Designing a minibinder against a DUF2147 protein

The target was a DUF2147 domain-containing protein from Alphaproteobacteria: MRHLSFCLAPLMVLNASPAYADSAHVGSEHIKGQWARDDGRSRVEISRCGDDWCAVNLWIKPGTKDEKAGDVLIMTLKPEGDKSLSGSAYDPQRKLTYSIRIKTGAEVMTTEGCFLGLFCRSVQWSRL

The starting design was a 64-residue minibinder: QFFFTANGMSIAGMLKFLRKLLKQLEEQEKKGGNPSPETKDEIKQIKQFIKILEEEQEEEERQQ

Modelled complex:
């Protein structure tokens, strides 16, 4: 006898919410975390901010103009193949919007931002 | 934050292109009609991007 009483009562209530939350966490989480620009000019933390991703400056090389720790870049991203994301980035400090593409591995991330689709820059980052 | 190098174009080349584009857009705005909010926003974004490039150009000149 043996299977009916443990299946129904306590575990069904406990399982409903965790499965839903776990499913919402999968996907583009590879960009989450702390990253250092390979040229030594900044460190950032990337985390979810609502339906978007936020890159927050953790540290900016002294002497840098018009950028400081605490500045935020808001990225609206969607998957574009394996380990790739693309979308737009909004800089609220400068009120500037540009396109962005991110390709990430476990320890290295490449970001490419383009203004007007013509003026593009790629930056490499290492995970901290 | 972003730093831009457009497909082999120097900062000076990007500035030359953007200043010409800005002049054309501002001339179109003066000639007439009701400039759309999108056109005004585009002019503002181009001006801000030029400012960023001018600051980066100054940094390059200091490096000699």

The site lay mostly on the target's strands, where L96, Y98, F115, L118 and F119 offered hydrophobic surface, with charged residues such as K65, D66, R94 and R121 nearby. The binder met it with an N-terminal loop and two helices. All structures and binding effects described here were computed, not measured.

Round 1 tried T5Y, and predicted affinity was about the same. This binder loop position kept its backbone hydrogen bond to target C120, a bond that needs no particular side chain. The tyrosine added packing against target R121, without apparent benefit.

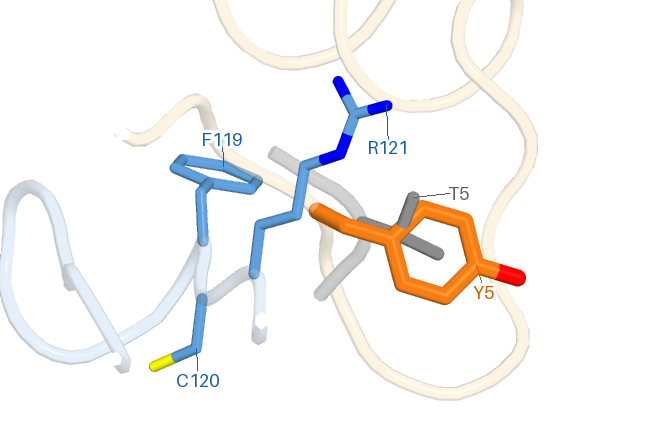
T5Y near target F119, C120 and R121, with the old side chain gray, the new one orange and target residues blue. Each close-up shows one of several predicted models, with close polar atoms joined by dashes; the description keeps to bonds found in a majority of the models.

Round 2 combined A6M+M14Q+L18I and came out level in the prediction. All three positions, one in the loop and two in the first helix, still touched target F119, and the longer M6 also reached target L118. The binder's cover over F119 seemed to tolerate some reshaping.

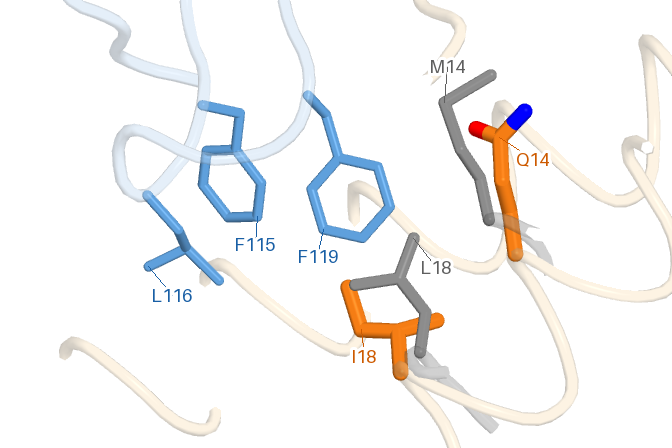
L18I and M14Q beside target F115, L116 and F119.

In round 3, Q45T was predicted to impair binding, and the model found no convincing placement for the binder. From the second helix, Q45 had lain against target L96 and F115 while hydrogen bonding to the backbone of target T97. Threonine is polar too, but probably too short to reach that backbone.

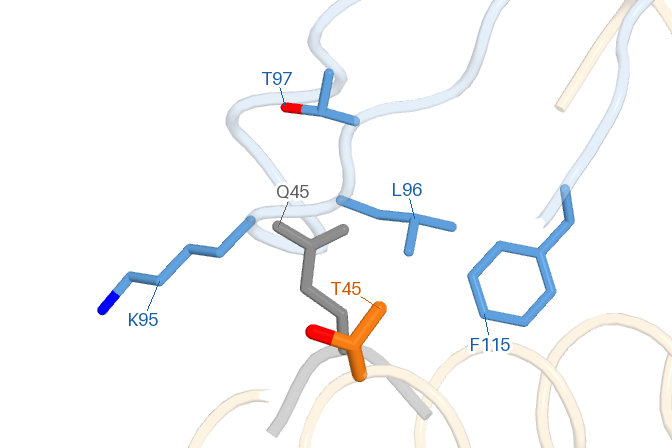
Q45T with target K95, L96, T97 and F115.

F17M, in round 4, made little difference to predicted binding. The phenylalanine in the first helix had touched target L118 and F119, whereas methionine kept only F119. The binder shifted, losing contacts at F4 and gaining others along its helices, which may have evened things out.

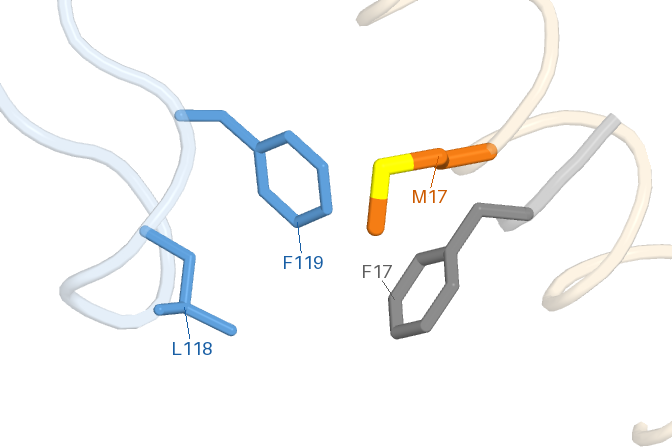
F17M next to target L118 and F119.

Round 5 brought F3W+M14Y, which the calculation disfavored. Binder F3 had rested on target R121 and made a backbone hydrogen bond to it, while M14 had touched target F119. The variant had no reliable pose. The larger rings may have been hard to accommodate, but neither was tested alone.

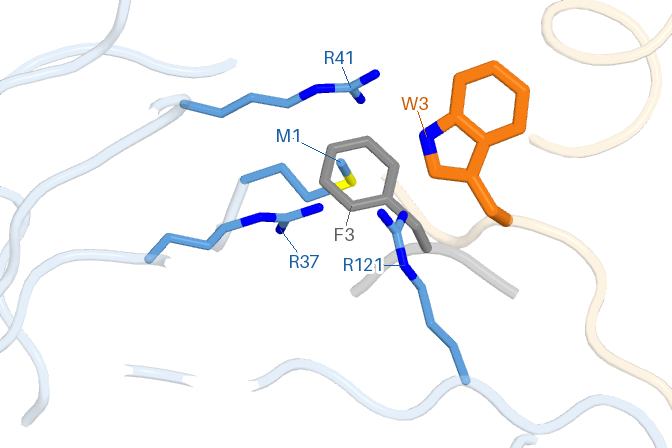
F3W with target M1, R37, R41 and R121.

With F4W+Q48R in round 6, predicted affinity was higher, and this became the best design so far. In the loop, W4 gave up the phenylalanine's contacts with target G113 and F115, kept F119, C120 and R121, and reached Y98. In the second helix, Q48 had touched target R94, whereas R48 lay along target K95 and L96 and hydrogen bonded to the K95 backbone. Binder F49 also gained contact with target Y98. A broader ring suits an aromatic patch, and a long hydrogen bond donor suits exposed backbone, so either substitution could have been responsible.

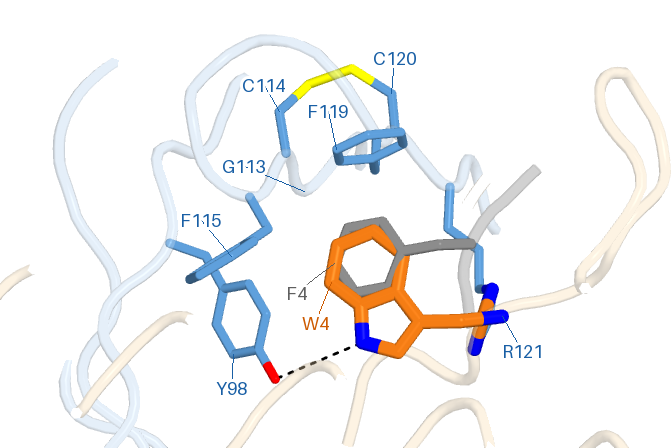
F4W among target Y98, F115, F119, C120 and R121.

Round 7 added F2W+E55W to that design, with no real change in predicted affinity. Binder F2 had only grazed target R121 and V123, and W2 found no lasting contact. In the second helix, W55 replaced a negative charge near target D66 with packing on target K65 and D66. Removing a repulsion might have been expected to help, but the pair brought no net gain.

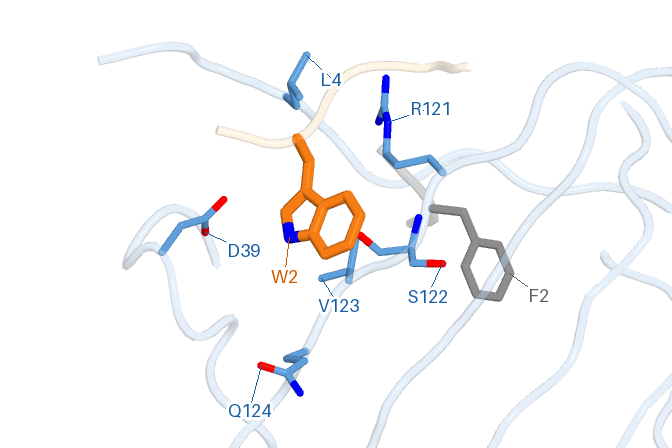
F2W near target D39, R121, S122 and V123, with the old binder laid onto the new pose.

F3T+G13E followed in round 8 and was neither favored nor disfavored by the calculation. T3 lost the backbone hydrogen bond to target R121 and only brushed target C120 and R121, which suggested that the bond was dispensable. Position 13, in the first helix, made no stable contact before or after.

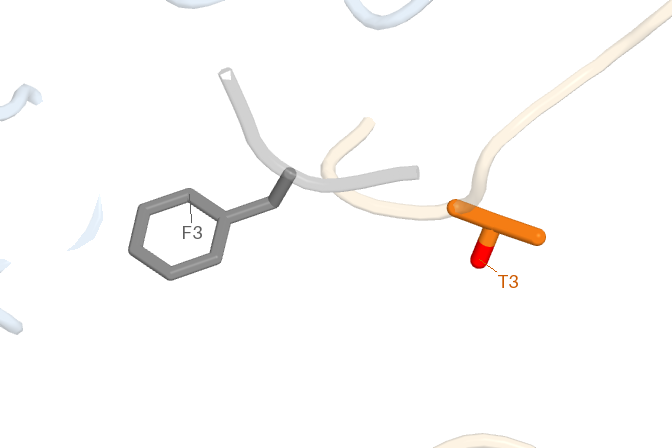
F3T with the old binder laid onto the new pose and no target residue close enough to draw.

For round 9, F2P+K30A+K44D left the binder about as likely to bind, by the model. P2 lost the phenylalanine's faint contacts, and helix positions 30 and 44 had no firm hold on the target in either form. The pose moved, but the design was not kept.

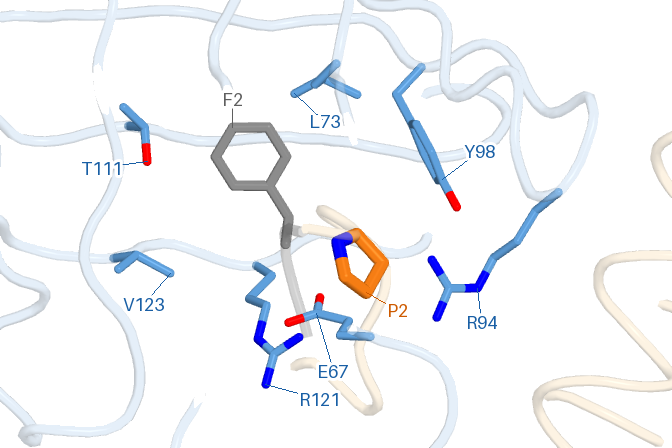
F2P with target residues including Y98, R121 and V123.

Round 10 tested F2P+Q28E+K44D, and the prediction again hardly moved. None of the new residues, including E28 in the first helix, settled against the target. Extra negative charge away from the interface appeared to matter little.

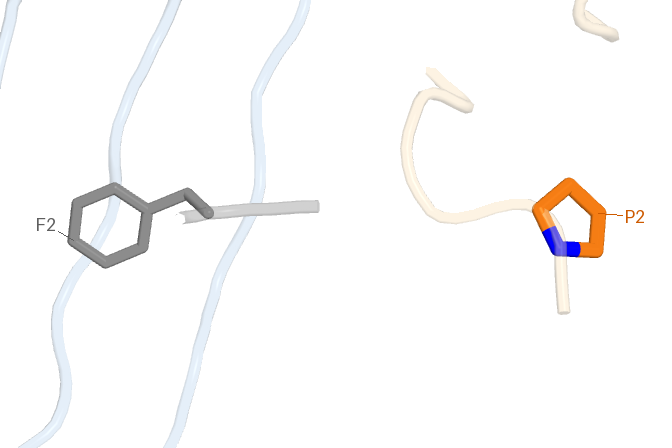
F2P with the old binder laid onto the new pose and no target residue within drawing range.

In round 11, F3T+N34K+I52V came out ahead in the prediction and became the best design so far. T3 again lost its bond to target R121, and K34, in the loop between the helices, stayed clear of the target. In the second helix, I52 had pressed against target R94, while the smaller V52 only skimmed target R94, L96 and Y98. Neighboring F49 gained contact with target L96. The valine may have let the helix sit closer, but the contacts did not single out a cause.

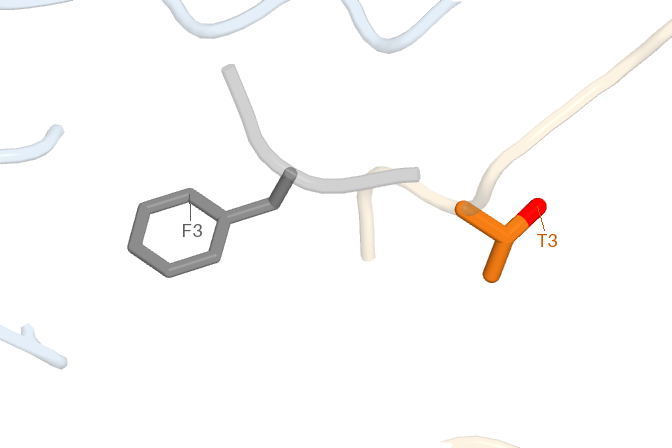
F3T with the old binder laid onto the new pose and no target residue near enough to show.

Round 12 changed the second helix with Q45L+E56L+R62M, and predicted affinity was much lower. Leucine at 45 still touched target L96 and F115 but could not make the glutamine's hydrogen bonds to the backbone of target K95 and T97. L56 lost a salt bridge to target R121, and M62 removed a positive charge near target K65 along with most of the contact there. The binder shifted, and new polar contacts with target K65 did not compensate. Given round 3, losing Q45 was a likely contributor.

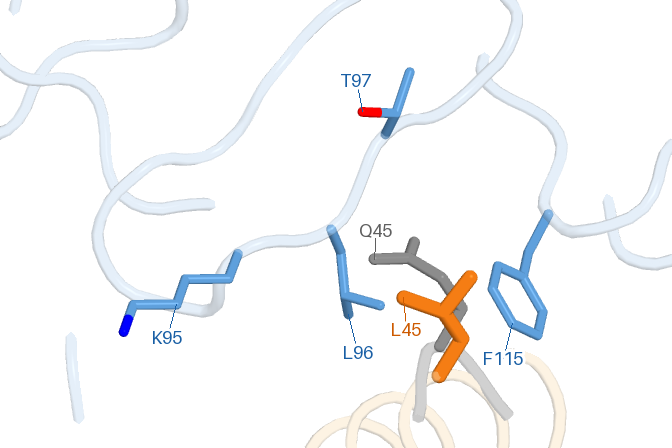
Q45L against target K95, L96, T97 and F115.

W4D+Q45L+E56W, in round 13, fell far behind in the prediction. No dependable pose emerged. The substitutions removed the Q45 hydrogen bonds and the E56 salt bridge, and put a small charged residue where tryptophan had covered target Y98 and F119. Burying aspartate there would probably be costly, though its share could not be separated from the others.

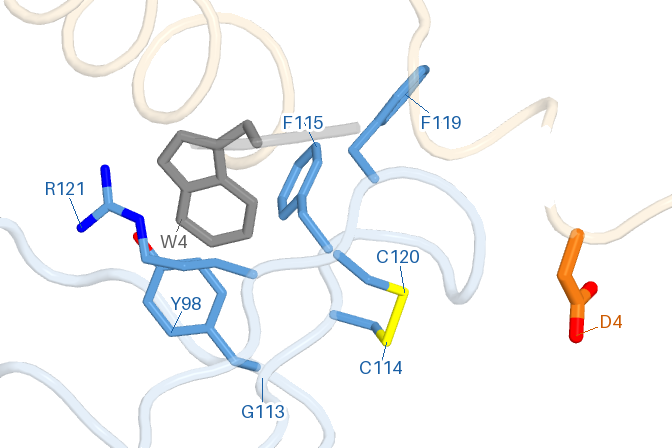
W4D near target Y98, F115, F119 and R121, with the variant laid onto the earlier design's pose.

Round 14 tried F2P alone, which was predicted to improve binding and became the best design so far. By now binder F2 lay against target S122 and V123. Proline kept the V123 contact, and binder Q1 gained a hydrogen bond to target R41, while the salt bridge from E56 to target R121 disappeared. Proline restricts the backbone and may have steadied the N-terminus. It had brought no gain in rounds 9 and 10, so its value seemed to depend on the surrounding sequence.

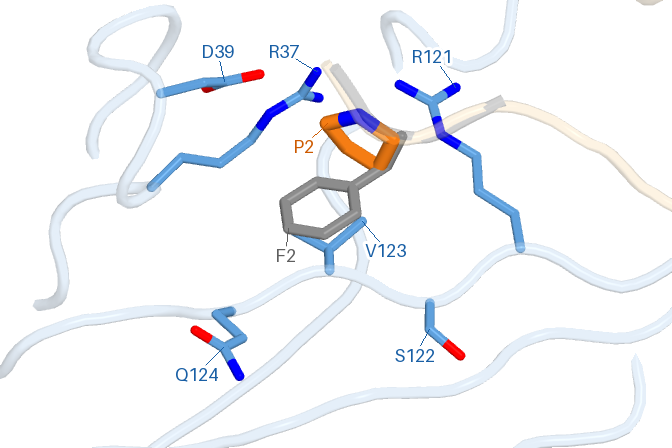
F2P beside target R37, D39, R121, S122 and V123.

Round 15 introduced Q1E+L18E+E56M, making the design far less likely to bind, by the model. Binder Q1 had been bonded to target R41, L18 had rested on target F119, and E56 had scarcely met target R121. The variant could not be placed with confidence. Glutamate at 18 was a plausible culprit, since it put a charge where leucine, or isoleucine in round 2, had covered an aromatic ring.

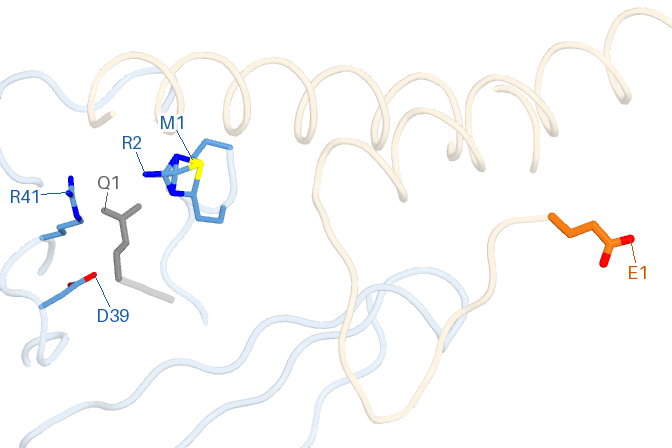
Q1E near target M1, R2, D39 and R41, with the variant laid onto the earlier design's pose.

E55D in round 16 left predicted binding essentially unchanged. The shorter side chain no longer touched target D66 but kept a negative charge close to it, so the electrostatics were probably similar.

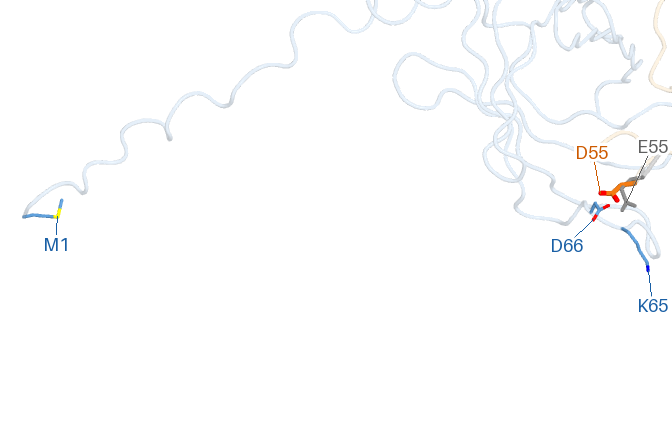
E55D near target K65 and D66.

In round 17, K44D came out even in the prediction. Although it sat next to Q45 in the binder, neither lysine nor aspartate engaged the target, which likely explained why reversing the charge did so little.

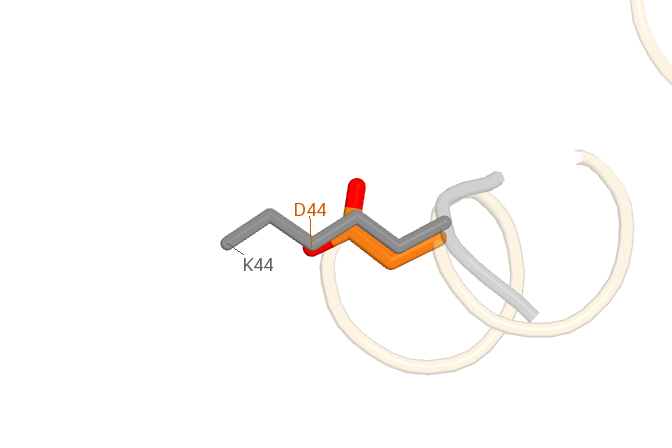
K44D, with no target residue close enough to draw.

Round 18 paired E42L+K44D, and predicted affinity stayed roughly where it was. D44 remained out of contact, and L42 in the second helix made only a glancing new contact with target L116. Binder E56 regained its salt bridge to target R121 while Q1 lost its hold on target R41, perhaps an even trade.

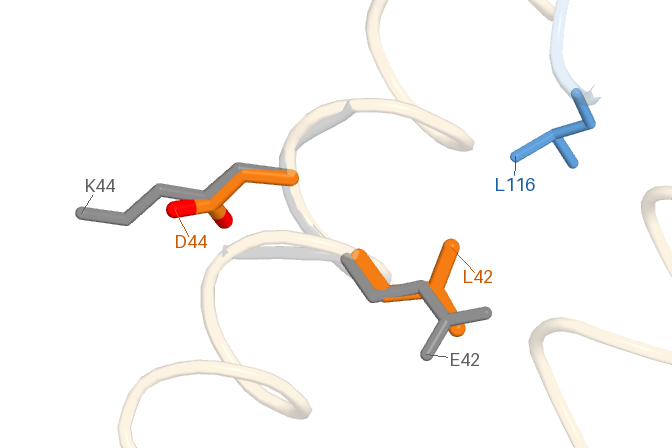
E42L and K44D, with target L116.

The best design overall came from round 14 and carried F2P+F3T+F4W+N34K+Q48R+I52V. Its predicted affinity was far higher than the starting design's, and its interface was modelled with confidence: QPTWTANGMSIAGMLKFLRKLLKQLEEQEKKGGKPSPETKDEIKQIKRFIKVLEEEQEEEERQQ

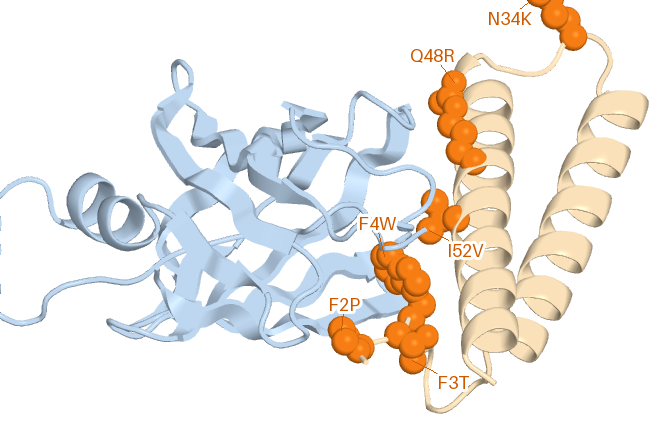
The whole final complex, with the target pale blue, the binder pale orange and side chains that differ from the start shown as orange spheres.

The predictions favor a binder that covers the target's hydrophobic patch and hydrogen bonds to the backbone beside it. Large aromatics at binder positions 4 and 49 cover target Y98 and F119, with F49 also reaching target L96 and F115. Binder A6, M14, F17 and L18 gather around target F119, and I46 meets target F115. For the target backbone at K95 and T97, the model prefers a long polar side chain, glutamine, at binder position 45. Arginine at 48 adds to that bonding, although it was only tested together with W4. Binder position 5 pairs with target C120 through its backbone, and proline at 2 is favored in the final sequence context.

The calculations argue against shortening Q45 and, less directly, against making it hydrophobic, putting acidic residues at binder positions 4 or 18, or enlarging 3 and 14 together. Position 44 appears free to vary, and the substitutions tried at 55 offered no predicted gain.